# Fitting an antibody to a DUF2017 protein

Let's begin with a leucine. It sits on a loop of our target, a DUF2017 domain-containing protein from Opitutae, offering a greasy side chain beside helices rich in charged residues.

Here is the target: MREVALPLLDDVLRELSGQDSPDERRYLPPPDDPELRETWIENLREDHHSDLAASRRLVQDPSLGTDEPLSIEPEAAESALRGLTAARLRLRELHLVDMTDSSLEEGDFEFEKLNSREQQGYLAYALAAALQENLVLLLGP

And here is our starting antibody Fv: VH: EVQLVESGGGLVQPGGSLRLSCAASGFHIILNPMHWVRQAPGKGLEWVAVIDLLENSTAYADSVKGRFTISADTSKNTAYLQMNSLRAEDTAVYYCARNNADILRVLDYWGQGTLVTVSS VL: DIQMTQSPSSLSASVGDRVTITCRASQDISKLLAWYQQKPGKAPKLLIYSASRLQSGVPSRFSGSGSGTDFTLTISSLQPEDFATYYCQQSDEYPLTFGQGTKVEIK

Structure prediction before any mutation:
């Protein structure tokens, strides 16, 4: 799992990091005031890049897959959660387009019947979800 | 198994206040935006509010803006709707609903609802 | 805000009938449309998302189509448990908006 999933997840995060800005339609409506809207857009871009950087630092952490506990600051954990969400969405677009949402969440599918691209995509998707679960537990309670 | 359980509904006079709760299990509300949707007796569905804890943001329908406040407590995995300055037209069954984790603005699980009646 | 208009408001049908419900958005929403089923006294249940994607556990007799402003929900062979009210909902932007509903009744 880790030998294929980690490189693919990191590649997706790198691809997303190269993009100019996130899709504004993923967020709540912008402010009506033009100056506040410009600031809002700039903050979205900065958060986008910061979140992806936090996720990449997590994915590249050498303690991943060892018995050592994951150590991360709360703000960095929240940033990494957002970056991993973006990676999961991108993996669905590229590798898992024919799978239903409930199939992925419930594991209601036959892994061996997936093609190679789908198998690799699912493993990376599952790794991202597992990392998110660990981060949620670290944030508490 | 995903479950959402609303509570806190009841009879209240116009101008009064009420707080609804939505206890979630089977998922983490920090990863799934939480919504309130209401349905007046014999009428259709009206979206009320959303909270996205990961993005630290909220939005409201114009009909409730300034009167209702959506909030959440991640330690209890529970979302809330504080309803102030209630009016007769706020009478409805209030549903909480989970936003799908990967599909924007799609409500894949709903609670059974709690009735709010605003009457003199 | 995006207005959603369903047609018809109600219909009567027999078991085995093919049922078609339409939904029109006031602006282009791409494929960002969901369909919900609601039985009396119950919460709505998601049937279809992204215009045509079937939610897990939903029978294959349900299908959705459309893009842009015009959308259709089809039940290919109506079953007794399908007598309910159906709502479309645009998932393109906030505020989320629903059609007024279509009640499917026994003929």
């Amino acid at each position: 799992m880790r030998e294929v999933a980690l490189p693919l997840l990191d590649d997706v995060l790198r691809e997303l990091s190269g993009q100019d800005s996130p899709d504004e339609r993923r967020y709540l409506p912008p402010p009506d005031d033009p100056e506040l809207r410009e600031t809002w857009i700039e903050n979205l871009r900065e958060d986008h890049h910061s979140d992806l950087a936090a996720s990449r630092r997590l994915v590249q952490d050498p303690s991943l897959g060892t018995d050592e506990p994951l150590s991360i600051e709360p703000e960095a954990a929240e940033s990494a959660l957002r970056g991993l969400t973006a990676a999961r969405l991108r993996l669905r677009e590229l590798h898992l387009v024919d799978m239903t949402d409930s199939s992925l969440e419930e594991g209601d599918f036959e892994f061996e019947k997936l093609n190679s691209r789908e198998q690799q995509g699912y493993l990376a998707y599952a790794l991202a979800a597992a990392l998110q679960e660990n981060l949620v537990l670290l944030l508490g309670p | 198994e995903v479950q959402l359980v609303e509570s806190g509904g009841g009879l209240v006079q116009p101008g009064g206040s009420l707080r609804l709760s939505c206890a979630a299990s089977g998922f983490h509300i920090i990863l799934n935006p939480m919504h309130w949707v209401r349905q007046a007796p014999g009428k259709g569905l009206e979206w009320v509010a959303v909270i996205d804890l990961l993005e630290n943001s909220t939005a409201y329908a114009d009909s409730v803006k300034g009167r209702f406040t959506i909030s959440a407590d991640t330690s209890k995995n529970t979302a809330y709707l504080q309803m102030n300055s209630l009016r007769a037209e706020d009478t409805a069954v209030y549903y909480c609903a989970r936003n799908n984790a990967d599909i924007l603005r799609v409500l894949d699980y709903w609670g059974q609802g709690t009735l709010v009646t605003v009457s003199s | 805000d995006i207005q959603m208009t369903q047609s018809p408001s109600s219909l009567s049908a027999s078991v085995g009938d093919r049922v078609t419900i339409t939904c029109r958005a006031s602006q282009d929403i791409s494929k960002l449309l969901a369909w919900y089923q609601q039985k009396p006294g119950k919460a709505p249940k998601l049937l279809i998302y992204s215009a045509s994607r079937l939610q897990s556990g939903v029978p294959s007799r349900f299908s959705g189509s459309g893009s842009g402003t015009d959308f259709t929900l089809t039940i290919s062979s109506l079953q007794p448990e399908d007598f309910a009210t159906y709502y479309c909902q645009q998932s393109d932007e906030y505020p989320l908006t629903f059609g007024q509903g279509t009640k499917v009744e026994i003929k």

That leucine is target L28. We number sequentially along each chain, without an antibody numbering scheme. Every structure and binding effect here is computed, and none is measured. Each trial builds on the best design so far, and only improvements carry forward.

## The charged helices

We first assess heavy-chain L54N with R98H, and the variant is predicted to bind far less strongly than the start. Heavy-chain L54 normally rests against target L81 and R82, its backbone hydrogen-bonding to R82, while heavy-chain R98 forms a salt bridge with target E105. The variant has no reliable placement, so we can only suspect that losing the hydrophobic contact, the charge pair or both is responsible.

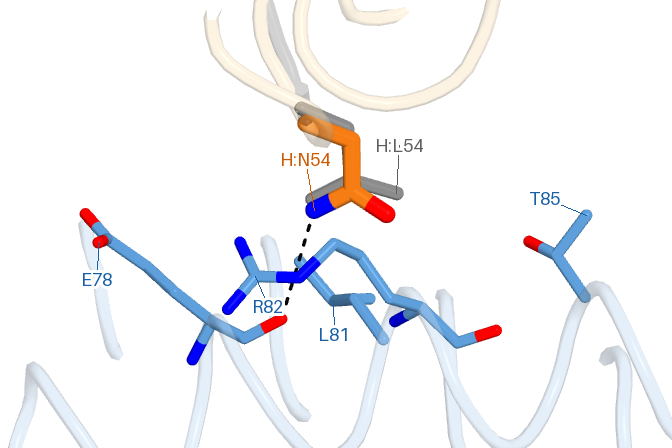
Heavy-chain L54N, with the old side chain gray, the new one orange, and target E78, L81, R82 and T85 blue. Dashes in these pictures mark polar contacts in a single prediction; a bond that most other predictions lack is treated as absent in the text.

Engineered into the same starting design, heavy-chain L54Y, R98Y, N100D and L104R greatly loosen predicted binding. Originally, heavy-chain N100 hydrogen-bonds to target D101, and heavy-chain L104 leans on target R26. Their replacements could put like charges together at both spots, but with four changes and no trustworthy structure, that remains a guess.

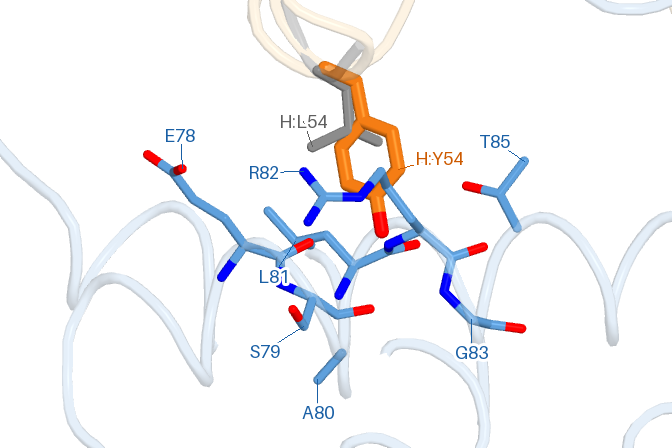
Heavy-chain L54Y, laid onto the earlier design's pose, near target L81, R82 and T85.

Next, the effect of heavy-chain E55R: predicted binding improves, and we keep it. The glutamate lies against target Y27 and R82; the arginine lies against target R26 and Y27, despite sharing R26's charge. Meanwhile, the backbones of heavy-chain A101 and D102 gain hydrogen bonds to target R26. These adjustments may outweigh the repulsion and the contacts lost elsewhere.

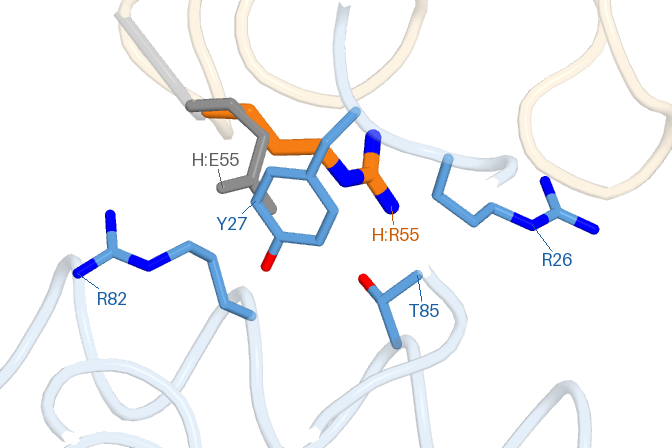
Heavy-chain E55R among target R26, Y27, R82 and T85.

## The target's C-terminal helix

For heavy-chain H28Y, the computed call is better, so it carries forward. Both rings hydrogen-bond to target E133 and sit against E133 and V136. Elsewhere, heavy-chain D102 actually loses its salt bridge to target R88. The contacts don't explain this gain.

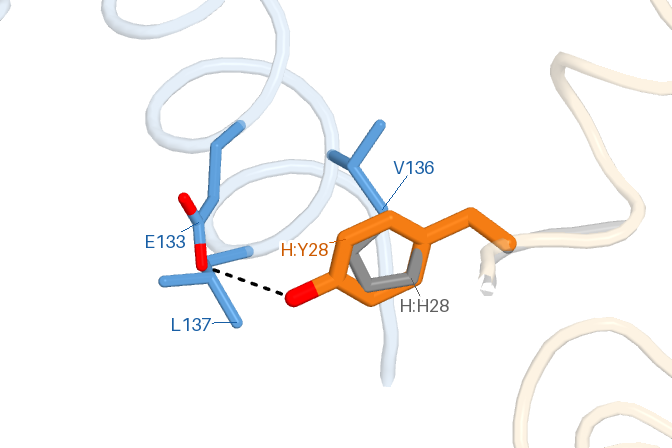
Heavy-chain H28Y beside target E133, V136 and L137.

## Around CDR-H3

Now we assess heavy-chain N100Y with R105Q, and predicted binding is far weaker than in the best design so far. Heavy-chain N100 only grazes target D101 and E105, while heavy-chain R105 hydrogen-bonds to the backbone of target R25. No dependable arrangement emerges for the variant. Tyrosine may be too bulky here, or glutamine too short to reach that backbone.

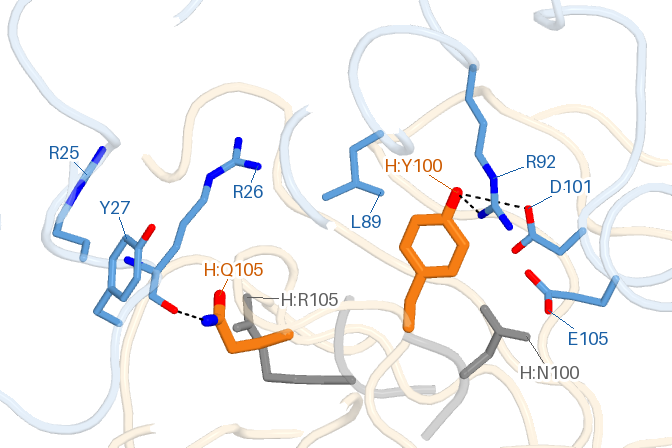
Heavy-chain N100Y and R105Q, with target residues including R25, D101 and E105.

Built into the best design so far, heavy-chain A101E and D102S tighten predicted binding, and both stay. Heavy-chain E101 keeps the backbone hydrogen bond to target R26 and adds contact with target T85. The old aspartate touches target R26, L89 and Y125 and salt-bridges to R92, but also sits near the negative target D101. Serine trades all that for a hydrogen bond and contact with target R92. Relieving repulsion may help, though we can't separate the two changes.

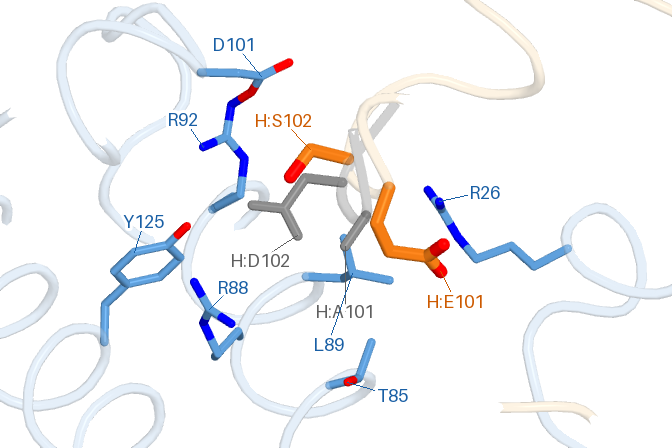
Heavy-chain A101E and D102S, with target residues including R26, T85, R88, R92 and D101.

## CDR-H1 and the light-chain edge

What is the effect of heavy-chain L31G with light-chain Q55P? Predicted binding falls sharply. Heavy-chain L31 nestles among target L81, Q132 and V136, whereas light-chain Q55 just brushes target S102. The variant can't be placed with confidence. Glycine plausibly leaves a hydrophobic patch uncovered, but proline could also distort its own loop.

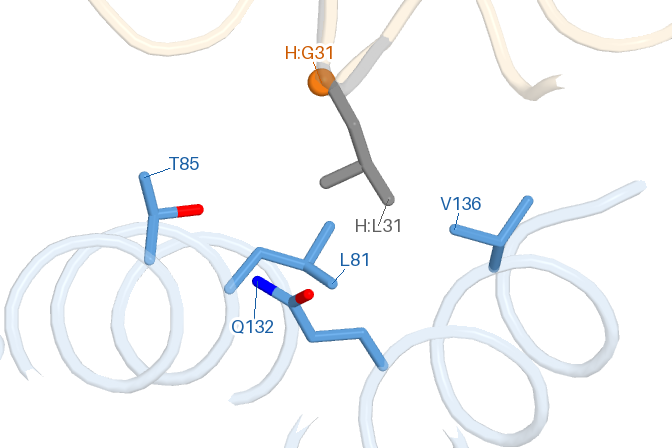
Heavy-chain L31G, laid onto the earlier design's pose, near target L81, T85, Q132 and V136.

For heavy-chain I30K with P33Q, the prediction is better, and we adopt both. Like the isoleucine, lysine touches target L81 and V136, and it adds a salt bridge to target E78. Notice how a greasy stem with a charged tip suits a hydrophobic patch with an acidic rim. Glutamine hydrogen-bonds to the backbone of target R26, where proline makes no lasting contact. Either change could contribute.

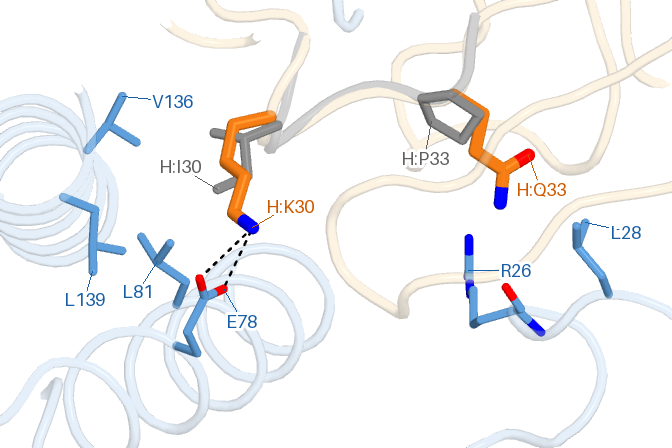
Heavy-chain I30K and P33Q, with target residues including R26, E78, L81 and V136.

We next assess heavy-chain N32R and N100S with light-chain L32Y and R53K. The variant is predicted to bind more strongly and becomes the best design so far. Light-chain Y32 hydrogen-bonds to target R25, where leucine has no steady partner. Heavy-chain S100 preserves the hydrogen bond to target D101, heavy-chain R32 newly skims target E105, and light-chain position 53 stays disengaged. Heavy-chain E101 also gains a salt bridge to target R88. The new polar contacts may explain the gain, but credit belongs to the group.

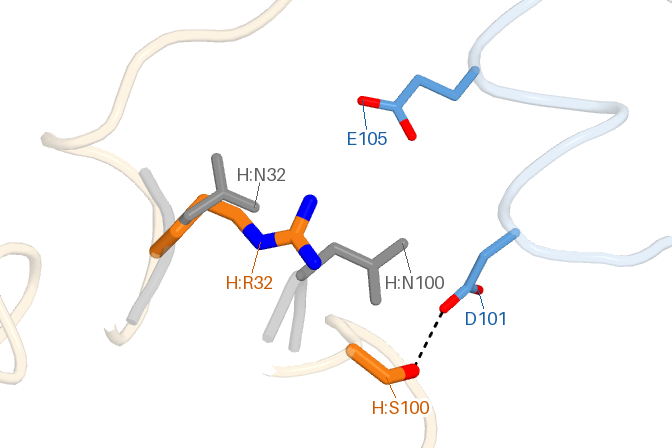
Heavy-chain N100S and N32R near target D101 and E105.

## The leucine loop and the C-terminal helix

Introduced alone, heavy-chain A59V leaves predicted binding about the same, so alanine stays. Alanine scarcely reaches target L28 and P29, while valine settles against both. Extra hydrophobic contact here apparently buys little.

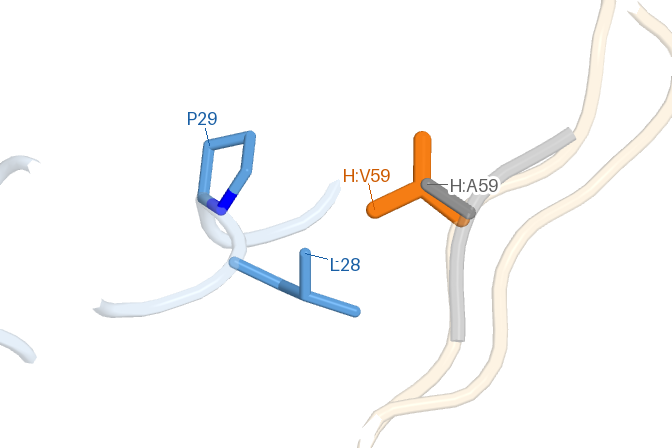
Heavy-chain A59V beside target L28 and P29.

Now the effect of the reversal, heavy-chain Y28H: predicted binding is comparable, and we retain tyrosine. Either ring contacts target E133 and V136, although heavy-chain K30 now slips off target V136. Tyrosine's earlier advantage seems to depend on the surrounding design.

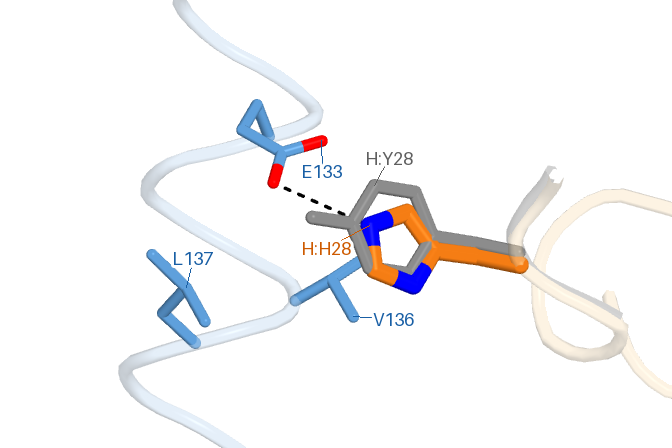
Heavy-chain Y28H beside target E133, V136 and L137.

For heavy-chain G26A, R32Y and R105S with light-chain Y94S, the computed call is far worse. Heavy-chain positions 26 and 32 make marginal contact at most, before or after. Heavy-chain S105 loses the hydrogen bond to the backbone of target R25, and light-chain S94 keeps target P29 but loses L28. The antibody shifts, and heavy-chain K30 and Q33 lose contacts too. Shortening two long side chains may remove supports that hold its orientation, though no change is isolated.

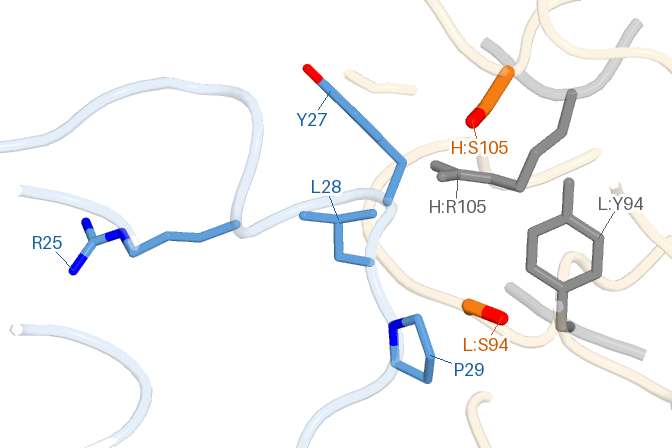
Light-chain Y94S and heavy-chain R105S near target R25, Y27, L28 and P29.

## The helix carrying target R82 and R88

We assess heavy-chain Y28H with E101A, and the variant is predicted to bind far less strongly than the best design so far. Histidine still hydrogen-bonds to target E133. Alanine touches target E105, but loses the salt bridge to target R88 and the backbone hydrogen bond to target R26. Since Y28H alone makes little difference in this same design, the evidence points to E101A, probably through those lost interactions.

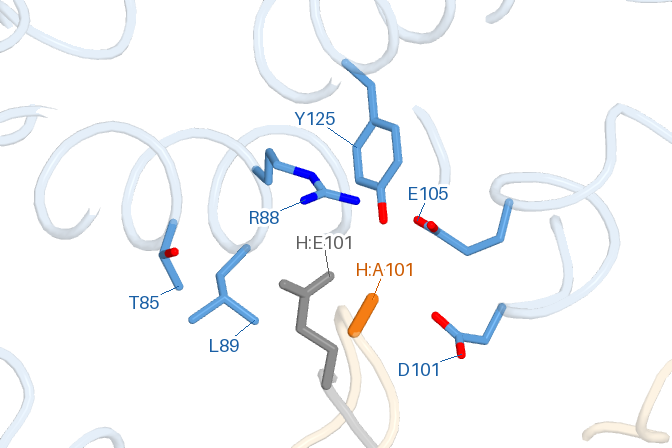
Heavy-chain E101A, with target residues including T85, R88, D101 and E105.

Engineered into the best design so far, heavy-chain V50I and L54V loosen predicted binding. Heavy-chain position 50 touches target L28 either way. Heavy-chain V54 holds on to target R82 but no longer reaches L81 or T85. That shorter reach may be the cost, although V50I could share the blame. New salt bridges from heavy-chain R55 to target D47 and D51 don't rescue the variant.

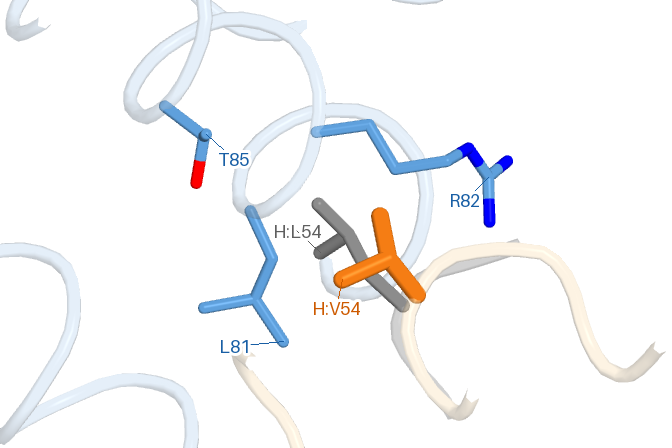
Heavy-chain L54V beside target L81, R82 and T85.

## The whole interface

The best design overall comes from the ninth trial and is predicted to bind far better than the start, with a confidently modelled interface. It carries heavy-chain H28Y, I30K, N32R, P33Q, E55R, N100S, A101E and D102S, plus light-chain L32Y and R53K.

Here is its sequence: VH: EVQLVESGGGLVQPGGSLRLSCAASGFYIKLRQMHWVRQAPGKGLEWVAVIDLLRNSTAYADSVKGRFTISADTSKNTAYLQMNSLRAEDTAVYYCARNSESILRVLDYWGQGTLVTVSS VL: DIQMTQSPSSLSASVGDRVTITCRASQDISKYLAWYQQKPGKAPKLLIYSASKLQSGVPSRFSGSGSGTDFTLTISSLQPEDFATYYCQQSDEYPLTFGQGTKVEIK

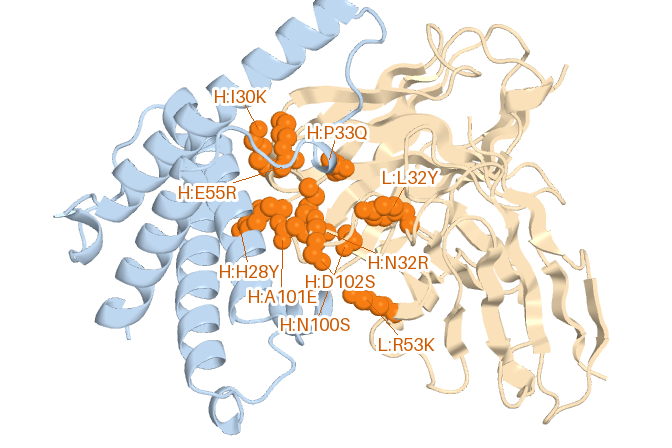
The whole final complex, with the target pale blue, the binder pale orange, and side chains that differ from the start as orange spheres.

So what does this target want? The predictions favor carefully placed charge, most clearly a glutamate at heavy-chain 101 facing target R88. Arginine beats glutamate at heavy-chain 55, beside target Y27, while either tyrosine or histidine serves at heavy-chain 28 in the finished interface.

On the less direct evidence of grouped changes, they favor leucines at heavy-chain 31 and 54 over the patch around target L81, with lysine at heavy-chain 30 reaching target E78. They favor small polar residues at heavy-chain 100 and 102 near target D101, and arginine at heavy-chain 98 opposite target E105. Along target R25 to P29, they favor hydrogen-bond donors at heavy-chain 33 and 105, and tyrosines at light-chain 32 and 94.

They argue against shortening those leucines, replacing heavy-chain R98 or R105, putting bulk or negative charge at heavy-chain 100, and leaving target R88 without its acidic partner.